# Side-chain changes in a minibinder against a Rieske domain-containing protein

The target is a Rieske domain-containing protein from Flavobacteriaceae.

Target sequence: MIRKLTFIFGFCLFVNCSDTANLQNCIRTLPLNILRDLNNPELINVQTPGGFAEIVGGNKGILIFNKNGTEFVAFDKLCPANDCNQPMIFENRILKCSCDNSRYSVDFGGAPQTNGFECPAIEYRVVKNGTTLQISSFN

Starting binder sequence: SLMRQILLAMISELFTRMTALDYEVRDIQNNSSGEDADRRVRELERRRQELKVTYFKLMRMLFKVIDAEN

A model of the two together, with the target as the first chain:
Amino acid sequence: MIRKLTFIFGFCLFVNCSDTANLQNCIRTLPLNILRDLNNPELINVQTPGGFAEIVGGNKGILIFNKNGTEFVAFDKLCPANDCNQPMIFENRILKCSCDNSRYSVDFGGAPQTNGFECPAIEYRVVKNGTTLQISSFN
Amino acid sequence: SLMRQILLAMISELFTRMTALDYEVRDIQNNSSGEDADRRVRELERRRQELKVTYFKLMRMLFKVIDAEN
Repeated sequence: MIRKLTFIFGFCLFVNCSDTANLQNCIRTLPLNILRDLNNPELINVQTPGGFAEIVGGNKGILIFNKNGTEFVAFDKLCPANDCNQPMIFENRILKCSCDNSRYSVDFGGAPQTNGFECPAIEYRVVKNGTTLQISSFN
Repeated sequence: SLMRQILLAMISELFTRMTALDYEVRDIQNNSSGEDADRRVRELERRRQELKVTYFKLMRMLFKVIDAEN
């Protein structure tokens, strides 16, 4: 009984490896570790829920978004399909690639909203330490 | 629908767990150094990546459910 379930589970892992391979074909960021103070006028709009700021960094700039007052997220503005020299445009909680019209939700971890696009917006870790935001790449 | 509510709850929980891992990494990096600390951070990064994969799979399911409701 358990051995048959293990075989079925192993088959599912094979399918999951295909899904993982698709994500592995997505753009990886170079190491990055930036500090920014929330009291800096550059970040004034990040201090409220739904607020955001755009800073220099990463591949095509970094969007910093205040999700709910206490949780912050950050995304590279490079189009995930890597088919665009222009940074993505942020409007109404969506990052949009102007070259291929793909859209990515900052509320949902950069998840693609457009059929045919599998790679999410490139995410950076954001943690708060006092009034300082630390923005870093994942390994 | 019930399916949408279940998926939203699971996605919210995964985000909370990923956020907690991010703060564990910060705490280790602020308070520790050396090979043991680096190894702990790599394990946390591995766990976070596994949660992220599941998170995006649930997101795709959620969007399909929403499309079917409309």

All structures and binding effects here are computed predictions, so experiments might show something different.

## Variant 1: p.Asp22Phe

Asp22, on the binder's first helix, lies against target Arg125 and forms a salt bridge with it. What happens when phenylalanine takes its place?

Prediction: Predicted affinity falls sharply, and the starting design is kept. The variant cannot be placed reliably on the target, so its contacts are unknown. The likely cost is the loss of a negative partner for Arg125.

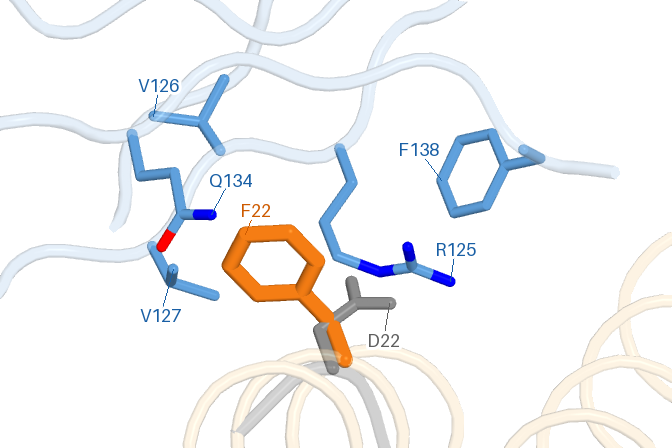
Binder p.Asp22Phe is overlaid on the earlier pose near target Arg125 and Val127, with the old side chain gray, the new one orange and target residues blue. The close-ups each come from a single predicted structure, whose polar contacts are dashed; the text counts only contacts that most of the models share.

## Variant 2: p.Phe56Leu

On the binder's second helix, Phe56 rests against target Gly109, Ala111 and Pro120. How does leucine compare?

Prediction: The change is dropped because predicted affinity falls. Leu56 keeps Ala111 and Pro120 and reaches target Leu23, but loses Gly109. In this setting, the broader ring may cover the patch better.

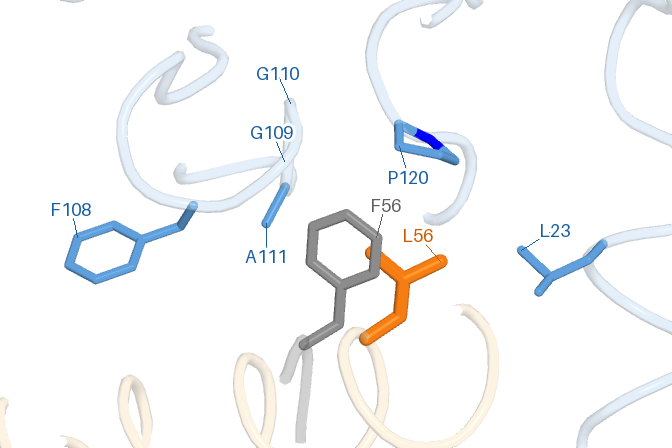
Binder p.Phe56Leu is shown among target Leu23, Gly109, Ala111 and Pro120.

## Variant 3: p.Arg26Asp and p.Arg48Trp

Binder Arg26 touches target Val127 and hydrogen-bonds to the Lys128 backbone. Binder Arg48 forms a salt bridge with target Glu123 and leans on Phe138, close to the like charge of Arg125. What follows from aspartate at 26 and tryptophan at 48?

Prediction: There is a large fall in predicted affinity, and neither change is kept. No dependable binding arrangement emerges. Losing the Glu123 salt bridge is a plausible cause, but the two effects cannot be separated here.

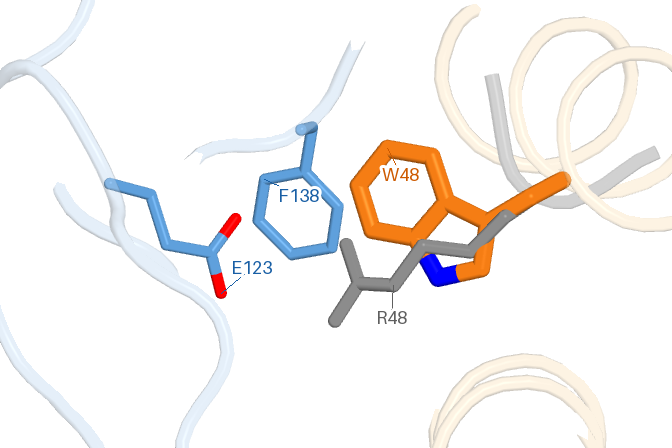
Binder p.Arg48Trp is superimposed on the earlier pose beside target Glu123 and Phe138.

## Variant 4: p.Asp22Trp and p.Arg60His

Binder Asp22 pairs with target Arg125, and binder Arg60 with target Glu118. How does the design fare with tryptophan and histidine, respectively?

Prediction: Predicted affinity falls, so the starting design stays. The binder sits differently, with Trp22 hydrogen-bonding to target Asp37 and lying against Asn39, Asn40 and Pro41. Binder His60 finds no lasting partner. The new contacts apparently do not make up for the lost salt bridges.

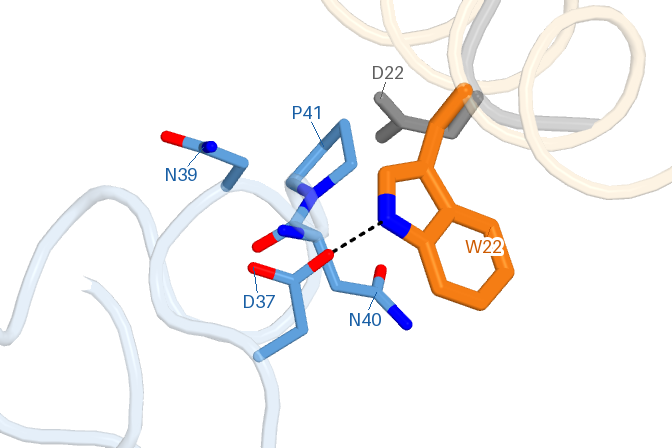
Binder p.Asp22Trp appears near target Asp37, Asn39, Asn40 and Pro41, with the old binder overlaid on the new pose.

## Variant 5: p.Arg26Val

Arg26, on the binder's first helix, contacts target Val127 and the Lys128 backbone. What does a short, branched valine do here?

Prediction: Predicted affinity rises sharply, making this the best design so far. Val26 gives up the hydrogen bond but still touches Val127. The binder shifts: its Asn30 now hydrogen-bonds to target Gln134, and its Glu45 meets target Asn139 and bonds to that residue's backbone. A compact nonpolar group probably suits Val127 while letting neighboring residues settle against the target.

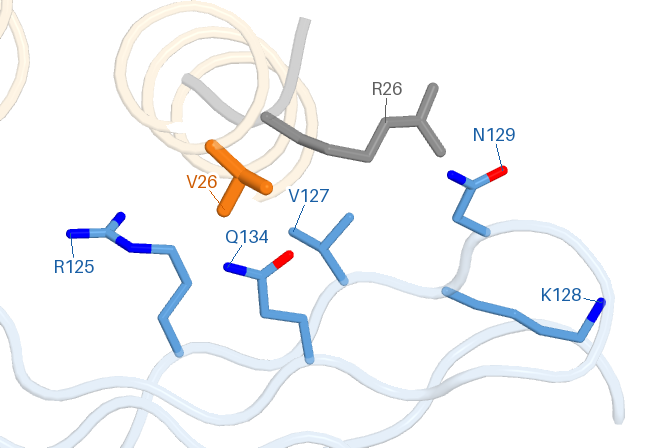
Binder p.Arg26Val is shown with target Val127, Lys128 and Gln134.

## Variant 6: p.Ile11Leu, p.Gln49Arg and p.Phe56Leu

In the binder carrying Val26, Ile11 and Gln49 have no stable target contacts, while Phe56 covers target Gly109, Ala111 and Pro120. What is the effect of changing all three?

Prediction: Together they bring a rise in predicted affinity, and all are carried forward. Binder Arg49 hydrogen-bonds to the target's Asn139 backbone, Leu56 meets target Leu23, Ala111 and Pro120, and Leu11 has no steady partner.

As the binder shifts, its Lys52 and Val53 reach target Leu23, Lys52 bonds to the target's Gly109 backbone, and Phe15 leaves target Lys67. Since p.Phe56Leu alone was unfavorable earlier, the other changes or the new seating may compensate, but none can be credited individually.

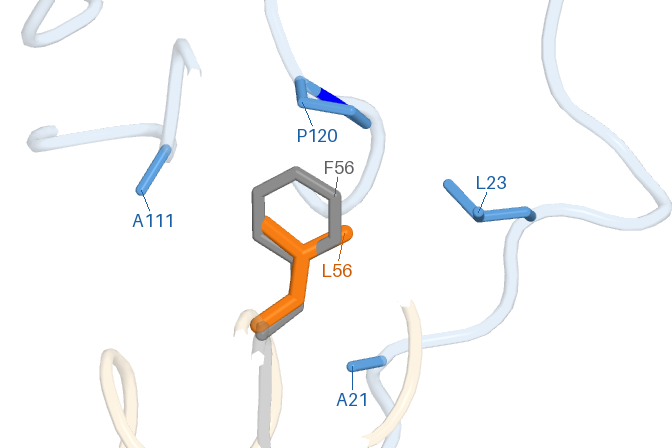
Binder p.Phe56Leu appears by target Leu23, Ala111 and Pro120, with the old binder overlaid on the new pose.

## Variant 7: p.Arg60Tyr

In the best design so far, binder Arg60 only grazes target Phe117 and Glu118. What does tyrosine bring?

Prediction: Predicted affinity holds about level, and Arg60 stays. Tyr60 brushes target Thr20, while binder Phe15 regains target Lys67. Trading one marginal contact for another probably matters little.

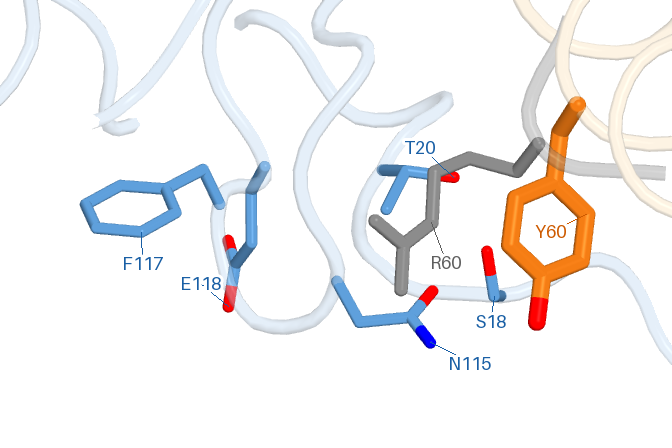
Binder p.Arg60Tyr is shown near target Thr20, Phe117 and Glu118.

## Variant 8: p.Tyr23Leu, p.Lys52Asn and p.Tyr55Gln

Binder Tyr23 touches target Val127 and bonds to the Lys128 backbone. Binder Lys52 touches target Leu23, bonds to the Gly109 backbone and pairs with Glu123. Binder Tyr55 rests on target Phe108. How do leucine, asparagine and glutamine serve in their places?

Prediction: Predicted affinity falls steeply, and the set is discarded. Binder Leu23 and Gln55 still touch Val127 and Phe108, and binder Phe15 regains target Lys67, but Asn52 merely skims target Leu23. The lost backbone bonds and salt bridge likely explain the result, though each change's share is unknown.

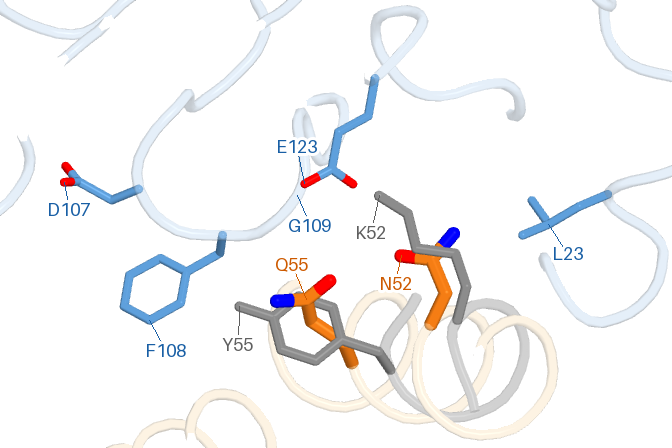
Binder p.Lys52Asn and p.Tyr55Gln are shown with target Leu23, Phe108, Gly109 and Glu123.

## Variant 9: p.Thr54Asn

Thr54, on the binder's second helix, makes no persistent target contact. What happens with asparagine?

Prediction: Predicted affinity is essentially unchanged, so Thr54 remains. Asn54 also lacks a partner, although binder Phe15 again reaches target Lys67. This position seems to contribute little with either polar residue.

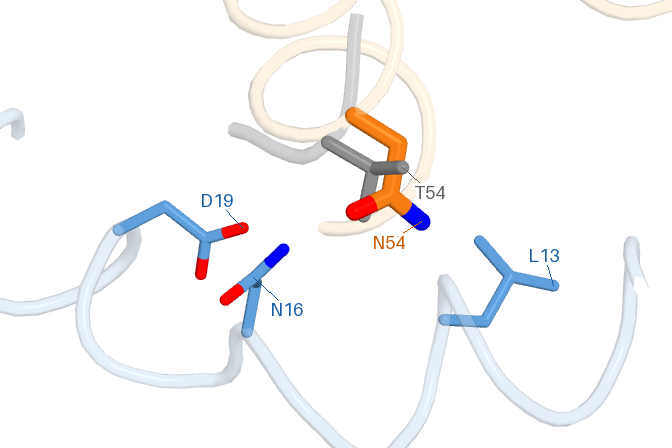
Binder p.Thr54Asn is shown with target Leu13, Asn16 and Asp19.

## Variant 10: p.Tyr55Trp

Binder Tyr55 sits against target Phe108. How does a larger aromatic side chain fare?

Prediction: With tryptophan, predicted affinity falls, and Tyr55 is retained. Trp55 keeps Phe108, bonds to its backbone and reaches target Gly109, while binder Phe63 gains target Ala111. These added contacts do not explain the decline, and they show that a busier interface need not be a better one.

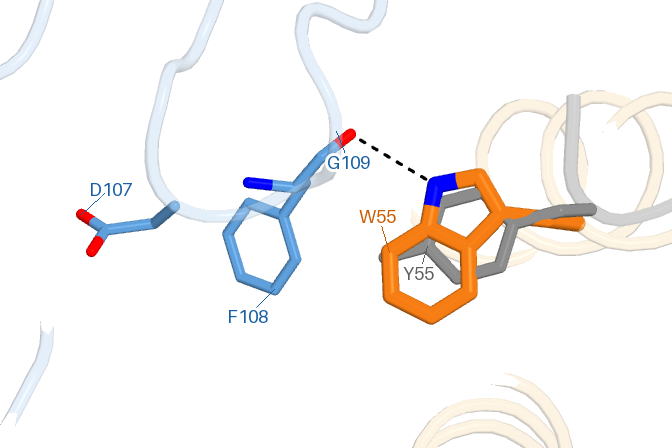
Binder p.Tyr55Trp appears beside target Asp107, Phe108 and Gly109.

## Variant 11: p.Gln29Thr

Gln29, on the binder's first helix, lightly brushes target Asn139. What comes of shortening it to threonine?

Prediction: Predicted affinity hardly moves, and the change is not adopted. Thr29 has no stable target contact, suggesting that the glancing touch was worth little.

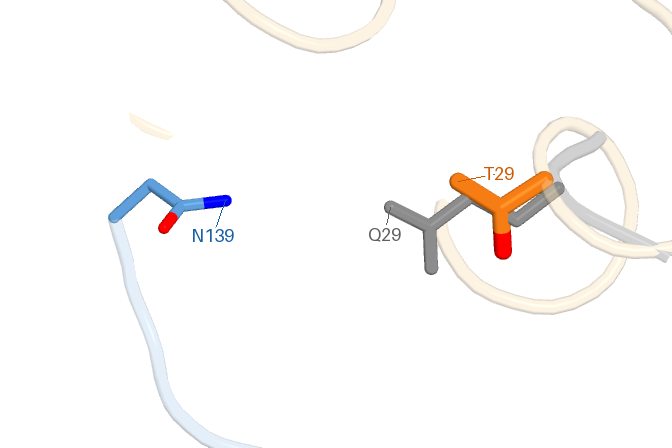
Binder p.Gln29Thr is shown near target Asn139.

## Variant 12: p.Arg48Leu

Binder Arg48 forms a salt bridge with target Glu123 and lies against Phe138. What is the effect of a nonpolar leucine?

Prediction: A steep fall in predicted affinity leaves Arg48 in place. The variant has no trustworthy modelled position. Leucine cannot pair with Glu123, so charge and reach probably matter here, which also fits the earlier variant containing Trp48.

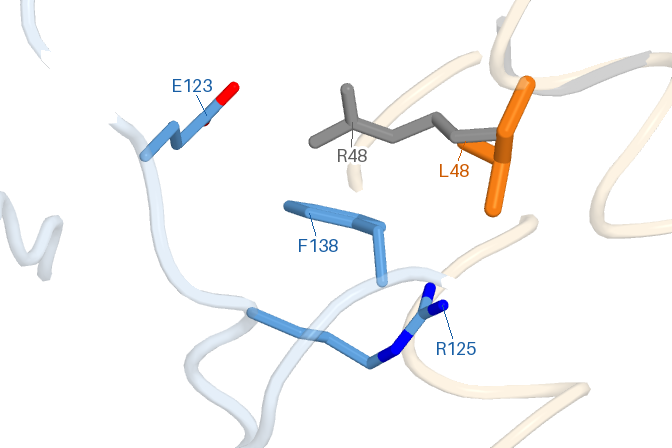
Binder p.Arg48Leu is overlaid on the earlier pose near target Glu123, Arg125 and Phe138.

## Variant 13: p.Met61Gln

Met61, on the binder's second helix, touches target Val15. How does a polar glutamine of similar length compare?

Prediction: Predicted affinity stays much the same, and Met61 is kept. Gln61 makes no lasting contact, so the packing against Val15 appears dispensable.

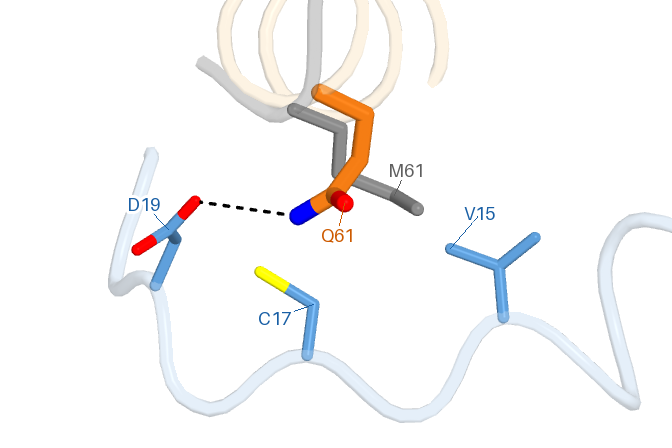
Binder p.Met61Gln is shown with target Val15, Cys17 and Asp19.

## Variant 14: p.Phe15Ile, p.Asp22Ser and p.Asn30Thr

Along the binder's first helix, Phe15 touches target Glu71, Asp22 pairs with target Arg125, and Asn30 bonds to target Gln134. What results from replacing them together?

Prediction: Predicted affinity falls a long way, and none is kept. The binder shifts, with Ile15 grazing target Leu23, Ser22 touching target Phe108 and bonding to the Asp107 backbone, and Thr30 left unpartnered. Binder Tyr23 loses its bond to target Lys128, and binder Lys52 leaves target Leu23. Removing Asp22 is a likely contributor, as in earlier variants, but is not isolated here.

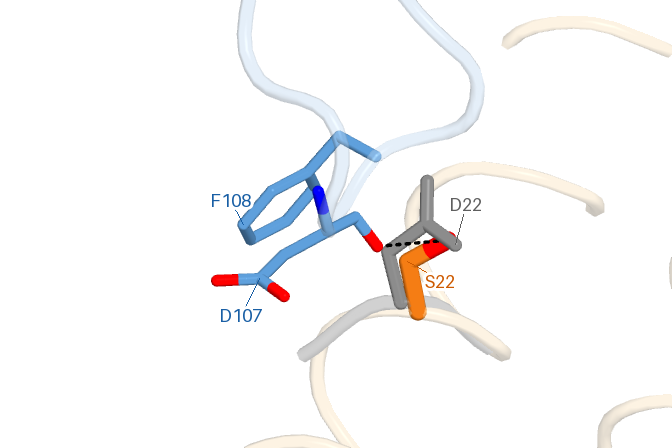
Binder p.Asp22Ser appears by target Asp107 and Phe108, with the old binder overlaid on the new pose.

## Variant 15: p.Phe15Asn and p.Met59Ala

Binder Phe15 lies against target Glu71, and binder Met59 against target Phe108 and Ala111. What happens when both become smaller?

Prediction: Predicted affinity rises, and this becomes the best design so far. Asn15 hydrogen-bonds to Glu71, while Ala59 scarcely reaches Phe108 and Ala111. Binder Leu62 and Phe63 now meet Phe108 and binder Arg60 meets target Pro112, though binder Lys52 leaves target Leu23. An amide may suit the acidic Glu71, and alanine may let its neighbors approach, but either change could account for the gain.

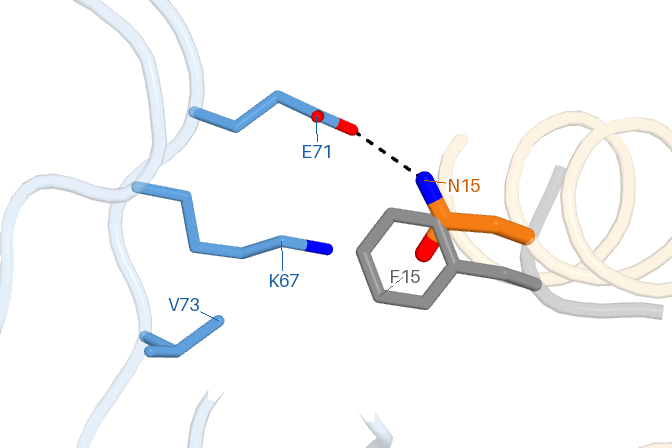
Binder p.Phe15Asn is shown with target Lys67, Glu71 and Val73.

## Variant 16: p.Asn15Lys and p.Arg60Lys

Binder Asn15 bonds to target Glu71, while binder Arg60 now touches target Pro112 and pairs with Glu118. What does lysine do at both positions?

Prediction: Little separates the two designs in predicted affinity, so neither change is adopted. Lys60 preserves the Glu118 salt bridge, and Lys15 only skims target Glu71, Val73 and Glu123. Binder Arg48 loses its bridge to Glu123. The contacts do not explain why these losses cost so little, but Arg48 may offer more than that bridge alone.

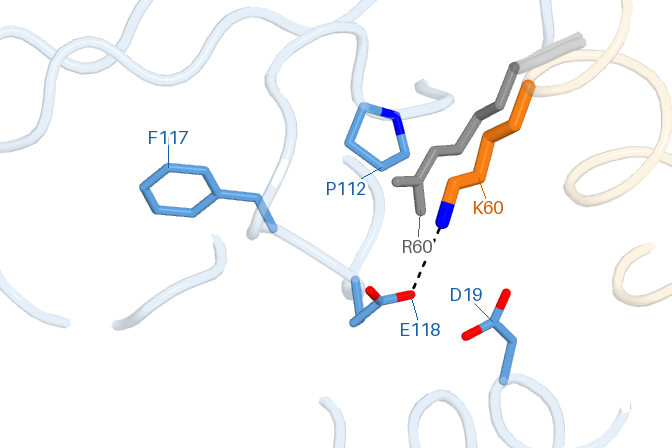
Binder p.Arg60Lys is shown near target Pro112, Phe117 and Glu118.

## The best design overall

Variant 15 ranks best, with predicted affinity far above that of the start. It carries p.Ile11Leu, p.Phe15Asn, p.Arg26Val, p.Gln49Arg, p.Phe56Leu and p.Met59Ala, and its interface is modelled with confidence.

Final binder sequence: SLMRQILLAMLSELNTRMTALDYEVVDIQNNSSGEDADRRVRELERRRRELKVTYLKLARMLFKVIDAEN

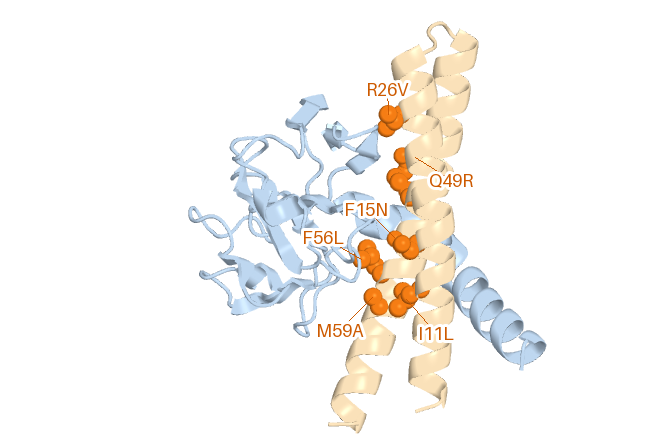
The final complex shows the target in pale blue and the binder in pale orange, with side chains that differ from the start as orange spheres.

## What this target wants from a binder

The predictions favor complementary charges: an acidic binder Asp22 facing target Arg125, and a long, basic Arg48 beside target Glu123 and Phe138. Compact, nonpolar binder Val26 against target Val127 gives the clearest individual gain, and tyrosine is preferred to tryptophan at binder position 55, against target Phe108.

Grouped changes give less certain support to hydrogen-bonding side chains at binder Asn15, Tyr23, Asn30, Arg49 and Lys52, and to a small Ala59. In the final model, nonpolar binder Leu8, Leu11, Leu62 and Phe63 gather around target Phe108. Binder Leu56 covers target Leu23, Ala111 and Pro120, though it is favored only alongside other changes.

Binder positions 29, 54, 60 and 61 tolerate the single changes tried. The predictions argue against removing the charges at 22 and 48, stripping the polar contacts of 23 and 52 together, or adding bulk merely to touch more of the target.